Client: The target is a Lon N-terminal domain-containing protein from Colwelliaceae: MKNLNVTLPIFPLPVFLLPGGVTKLRIFEPRYLKMVSTASSGQGFVLWLQDKNIIANESSTSMPWGSWVDIINFDQGDDGILEIDVKCKSLVVIKSIAHDENNLHFGDVSCIAHWSEIHVDMAKGKLSTSLASVFAENERLDDLYPTKGLNDSHWVLARWLEILPIELNVKNAFVVSYSFKEAKAFVESVILE

The starting binder is a nanobody: QLQLVESGGGLVQAGGSMRLSCAASGTDLIFYMGWHRQAPGKQRELVARIRLGRTKYDDSVKGRFTISRDNTKNTVYLQMNSLKVEDTAVYYCAALGLQLFGSGKPRYYWGQGTQVTVSS

Every structure here, and every verdict on whether binding rises, falls or holds, is computed rather than measured.

Is the variant with isoleucine in place of the binder's Phe31 going to bind the target worse?

Consultant: Yes, it is predicted to bind far worse. In CDR1, Phe31 rests against the target's Ile163, Leu164 and Pro165. With isoleucine, no reliable binding arrangement emerges, so the ring may be helping to seat the binder. The starting design remains the incumbent.

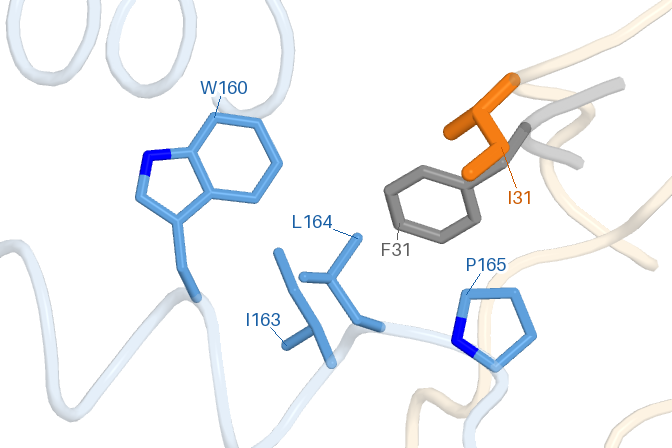
Isoleucine (orange) in place of the binder's Phe31 (gray), with target Trp160, Ile163, Leu164 and Pro165 (blue). In every panel, a dashed line is a polar contact in that particular model; some don't hold up in repeat predictions, and the text doesn't count them.

Client: I'd welcome your opinion on whether leucine in place of Phe31 pushes affinity up or down.

Consultant: Far down, in the prediction. This candidate also lacks a dependable placement on the target. Leucine is hydrophobic and avoids isoleucine's branching near the backbone, which suggests that the missing feature is the ring's size or flatness.

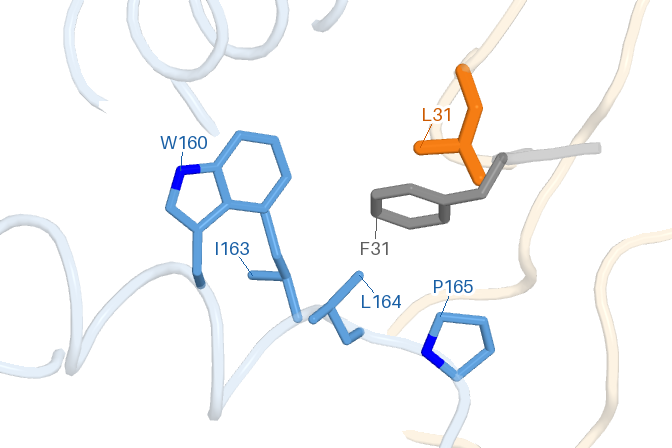
Leucine in place of Phe31, with target Trp160, Ile163, Leu164 and Pro165.

Client: How does glutamate in place of Lys105, in CDR3, look for binding?

Consultant: Promising: predicted binding improves, and this becomes the incumbent. Lysine forms a salt bridge with the target's Asp51, whereas glutamate puts negative charge near both Asp51 and Glu167. Either residue leans on target Leu168. These contacts don't explain the gain.

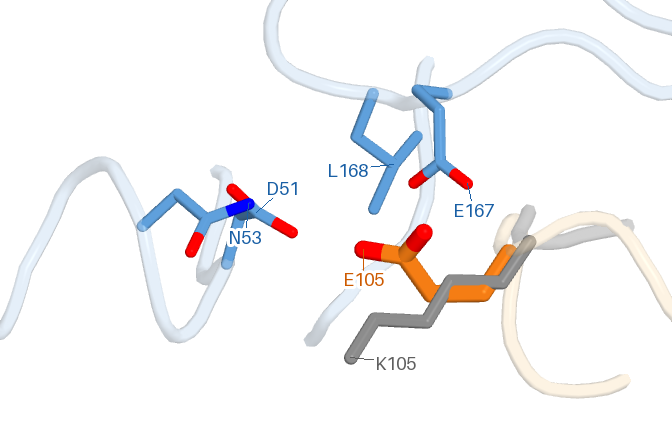
Glutamate in place of Lys105, with target Asp51, Glu167 and Leu168.

Client: Say whether it hurts or helps to give the binder lysine in place of Arg51, proline in place of Gly97 and valine in place of Ser103 together.

Consultant: It helps predicted binding, and all three carry forward. In CDR2, Lys51 keeps arginine's hydrogen bond to the backbone of target Glu193 and adds one to that of Val190. In CDR3, Val103 covers target Pro14 and Val15, where serine only grazes Pro14. Pro97, like glycine, hardly meets target Pro165, though it may stiffen the loop.

The binder also shifts. Its Leu29 and Phe31 leave target Ile163, the former reaching Val134 and Glu137 and the latter Val190, while its Leu98 loses target Pro165. No single mutation can take the credit.

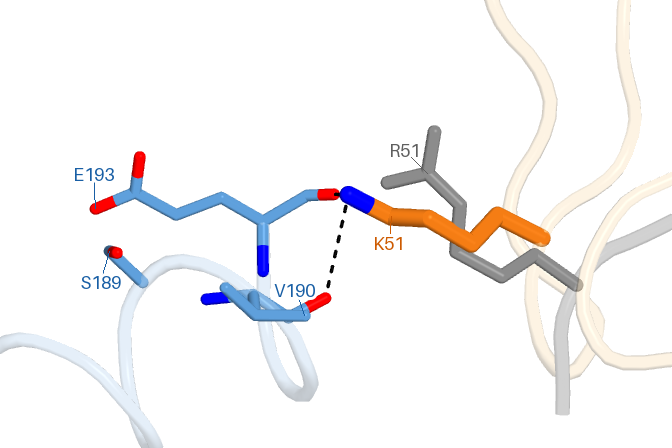
Lysine in place of Arg51, with target Ser189, Val190 and Glu193.

Client: Does phenylalanine in place of Leu98, in CDR3, weaken the interaction?

Consultant: No, the modelled interaction tightens, making this the new incumbent. Both residues lie against the target's Val134 and Ile163. Since the partners are the same, the larger ring probably fills the space beside these hydrophobic helix residues better.

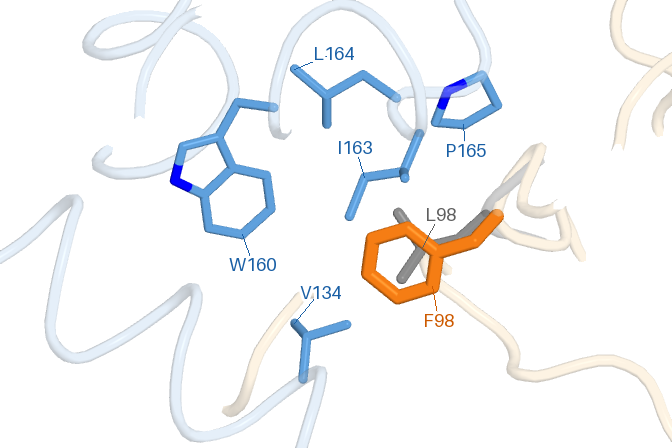
Phenylalanine in place of Leu98, with target Val134, Trp160 and Ile163.

Client: Is the candidate with lysine in place of the binder's Phe31 going to bind worse?

Consultant: Yes, far worse by prediction. Lysine gains a salt bridge to target Glu137 but gives up the ring's contacts with Leu164, Pro165 and Val190. Binder Phe98 picks up target Leu164, and binder Lys51 loses its bond to target Glu193. A charge pair seems a poor substitute for covering this nonpolar patch.

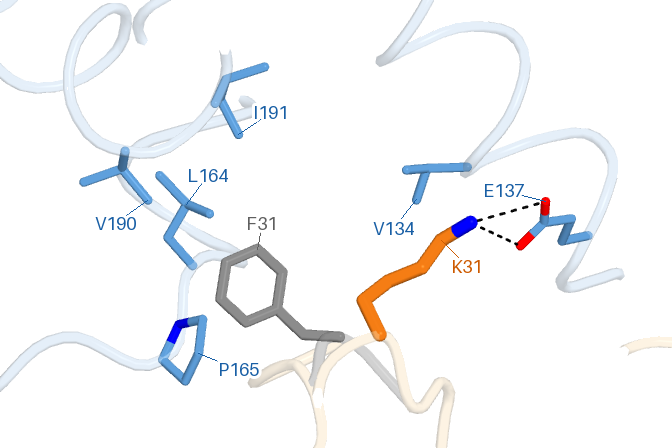
Lysine in place of Phe31, with target Glu137, Leu164, Pro165 and Val190.

Client: In your opinion, does arginine in place of Gly102, in CDR3, push affinity up or down?

Consultant: Neither direction, the prediction suggests, so the incumbent stays. Glycine skims target Pro14 and Val15, and arginine skims only Val15, apparently finding no partner for its charge. Binder Gln99 settles against target Ile163 without evident benefit.

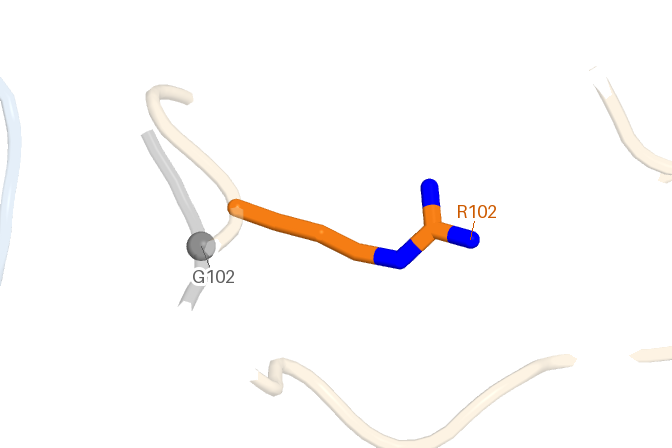
Arginine in place of Gly102, with no target residue near enough to show.

Client: How does serine in place of Gln99, in the same loop, look?

Consultant: Unremarkable, with predicted binding unchanged, so glutamine stays. Both residues bond to target Ile163 backbone to backbone, which needs no particular side chain. Nearby, binder Gly102 gains a hydrogen bond to target Thr23, while binder Gly104 loses its bond to target Pro14.

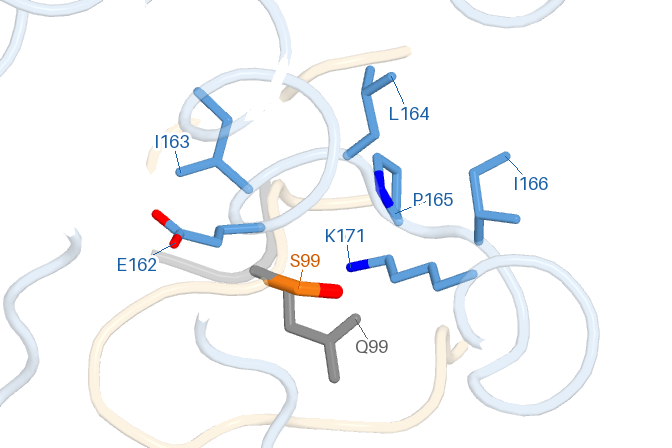
Serine in place of Gln99, with target Glu162, Ile163 and Lys171.

Client: Say whether isoleucine in place of Leu96, in CDR3, hurts or helps.

Consultant: Neither, as modelled, and the incumbent stands. Either isomer sits against target Pro165, so the branching seems unimportant here. Binder Arg54 loses its hydrogen bond to target Leu192 at no apparent cost.

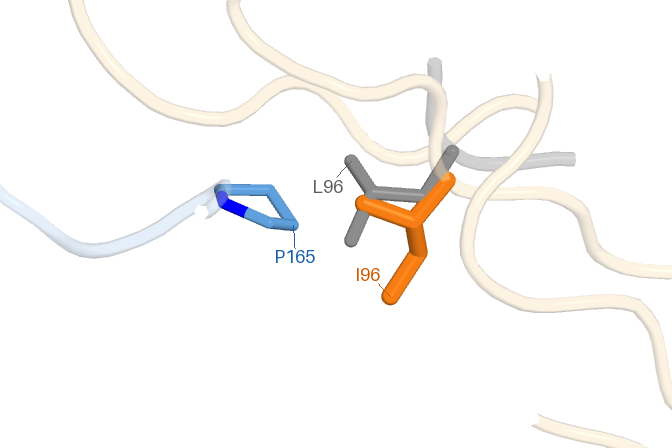
Isoleucine in place of Leu96, with target Pro165.

Client: Does isoleucine in place of the binder's Leu100 weaken the interaction?

Consultant: No, the computed interaction is essentially unaffected. This CDR3 leucine spans target Leu141 and Ile163. Isoleucine keeps only Leu141, which appears sufficient, but the mutation isn't carried forward.

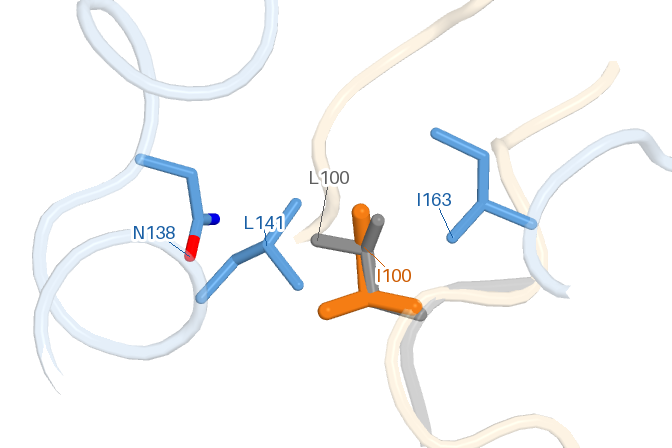
Isoleucine in place of Leu100, with target Asn138, Leu141 and Ile163.

Client: Is the candidate with valine in place of Leu52, in CDR2, going to bind worse?

Consultant: No, it is expected to bind about equally, and leucine stays. Leucine presses on target Ile191, while the shorter valine only brushes Ser130, Trp160 and Ile191. Binder Lys51 also loses its bond to target Glu193, and binder Glu105 its packing against target Leu168. These contacts seem to contribute little.

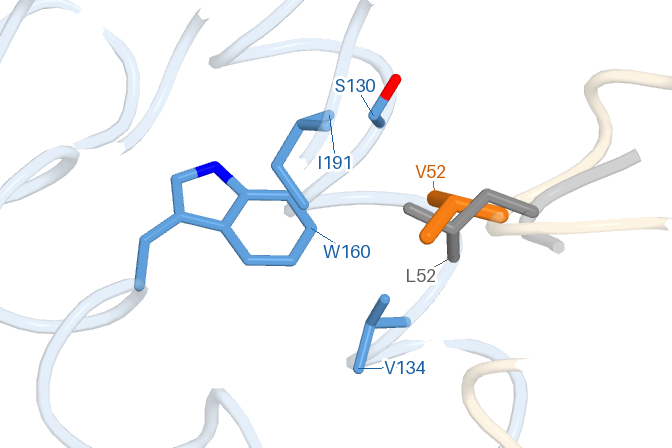
Valine in place of Leu52, with target Ser130, Trp160 and Ile191.

Client: I'd welcome your view on whether arginine in place of the binder's Leu96 moves affinity up or down.

Consultant: Neither way, it seems from the prediction, so the incumbent holds. Arginine still lies against target Pro165 and adds a hydrogen bond to its backbone. The cost of drawing a charged group out of water may cancel that gain.

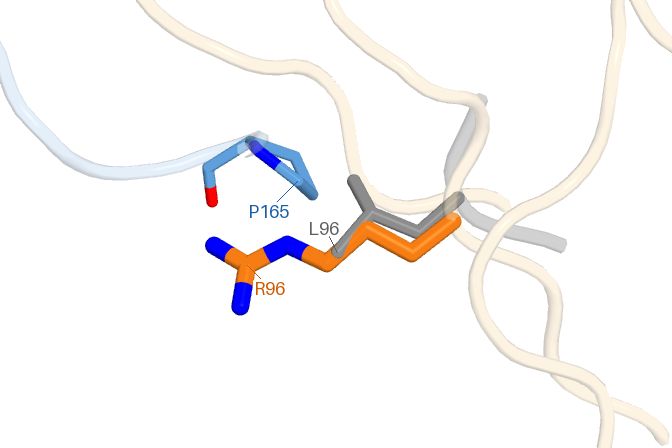
Arginine in place of Leu96, with target Pro165.

Client: How does isoleucine in place of the binder's Phe98 look for binding?

Consultant: Poor; predicted binding deteriorates. Isoleucine holds on to target Ile163 but loses Val134, and new packing of binder Gln99 against Ile163 doesn't compensate. Leucine reaches both target residues and also trails phenylalanine, so the ring's bulk or shape probably matters.

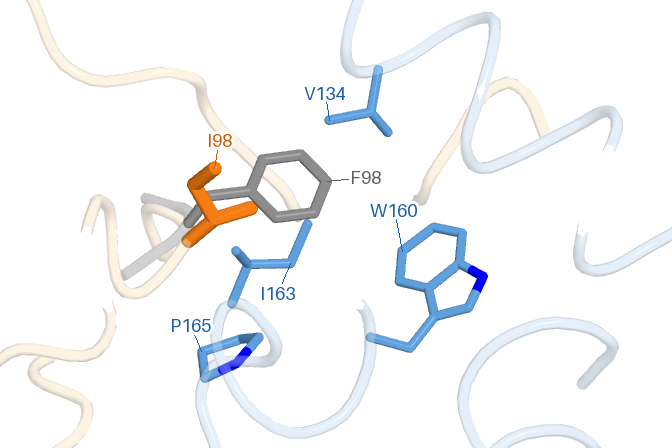
Isoleucine in place of Phe98, with target Val134, Trp160 and Ile163.

Client: Say whether proline in place of the binder's Glu105 hurts or helps.

Consultant: Neither, by prediction, and glutamate stays. In the incumbent, it sits near target Asp51, rests on Leu168 and bonds to that leucine's backbone. Proline merely grazes target Glu167, and binder Gly104 loses its bond to target Pro14. Since proline does as well, the earlier gain may owe more to removing lysine than to adding glutamate.

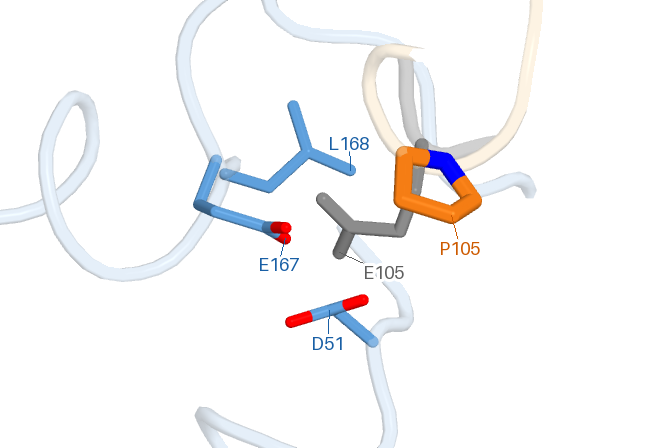
Proline in place of Glu105, with target Asp51, Glu167 and Leu168.

Client: Does alanine in place of Arg54, in CDR2, weaken the interaction?

Consultant: No, the modelled interaction is much the same, and the incumbent remains. Arginine lies along target Leu192 and bonds to its backbone, whereas alanine makes no lasting contact. That attachment near the end of the target chain looks dispensable.

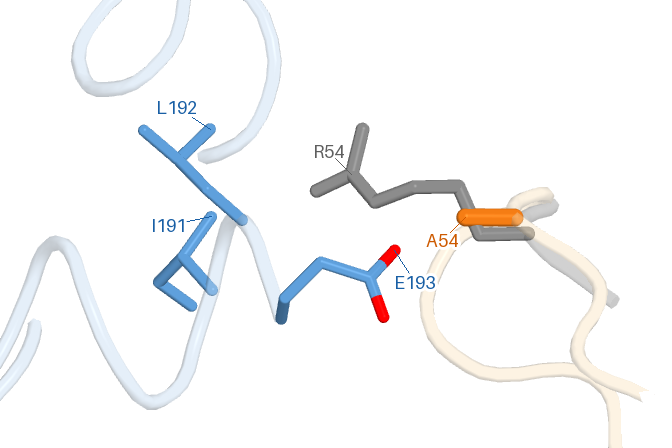
Alanine in place of Arg54, with target Ile191, Leu192 and Glu193.

Client: Is a binder with leucine in place of Arg54, phenylalanine in place of Gln99 and serine in place of Phe101 going to bind worse?

Consultant: Yes, predicted binding is worse, and none is kept. Leu54 still touches target Leu192 but lacks the hydrogen bond, Phe99 retains the backbone bond to target Ile163, and binder Lys51 loses its bond to target Glu193.

The biggest change is in CDR3, where Phe101 nestles among target Lys24, Arg140, Leu141 and Leu144, while serine scarcely reaches Thr23 and Lys24. Losing that ring is the likeliest cause, although no candidate isolates it.

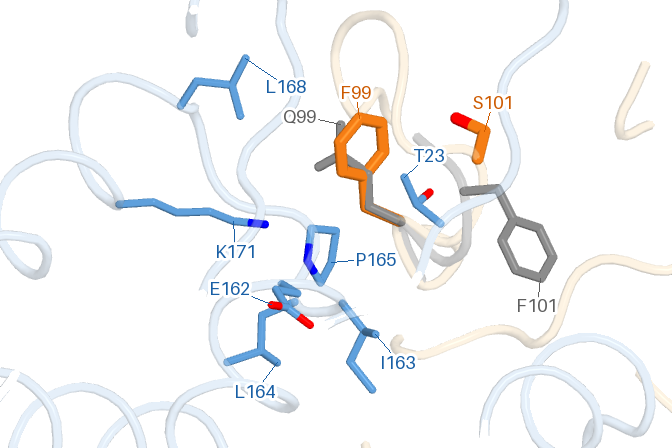
Phenylalanine in place of Gln99 and serine in place of Phe101, with target Thr23, Glu162, Ile163 and Lys171.

Client: Would you say asparagine in place of Arg49, in CDR2, pushes affinity up or down?

Consultant: Neither direction, as computed, so arginine stays. It donates a hydrogen bond to the backbone of target Glu193, while the shorter asparagine has no stable contact. This bond, too, appears to add little.

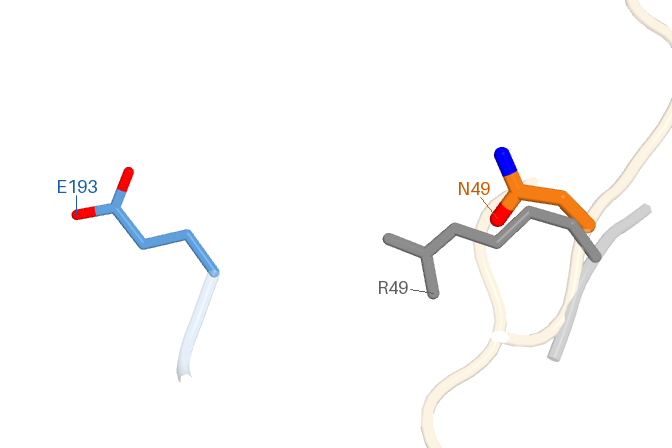
Asparagine in place of Arg49, with target Glu193.

Client: Which design comes out best overall?

Consultant: The incumbent, with lysine in place of Arg51, proline in place of Gly97, phenylalanine in place of Leu98, valine in place of Ser103 and glutamate in place of Lys105. Its interface is confidently modelled, and it is predicted to bind far better than the starting design.

Its sequence is: QLQLVESGGGLVQAGGSMRLSCAASGTDLIFYMGWHRQAPGKQRELVARIKLGRTKYDDSVKGRFTISRDNTKNTVYLQMNSLKVEDTAVYYCAALPFQLFGVGEPRYYWGQGTQVTVSS

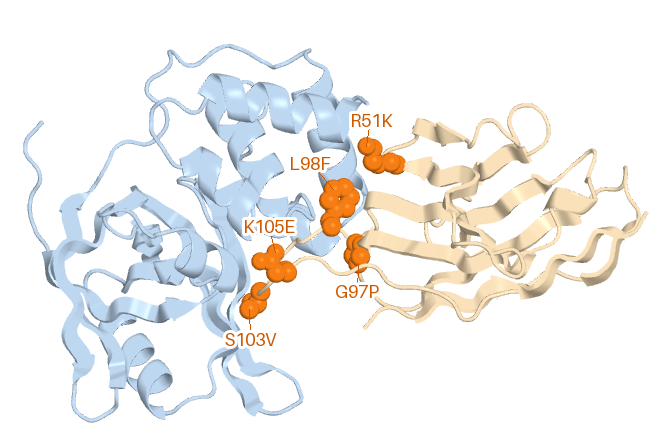
The final complex, with the target pale blue, the binder pale orange and the side chains that differ from the start as orange spheres.

Client: What does this target want from a binder?

Consultant: The predictions favor aromatic rings on its hydrophobic patches: binder Phe31 on target Leu164, Pro165 and Val190, binder Phe98 on target Val134 and Ile163, and probably binder Phe101 beside target Leu141 and Leu144. They also favor the binder's Lys51, Pro97 and Val103 as a set, and glutamate or proline at 105.

Binder positions 49, 52, 54, 96, 99, 100 and 102 tolerate the single mutations tried, without gain. The predictions argue against replacing the rings with aliphatic or polar side chains, and against trusting a salt bridge alone: lysine forms one at either 31 or 105, yet is disfavored at both.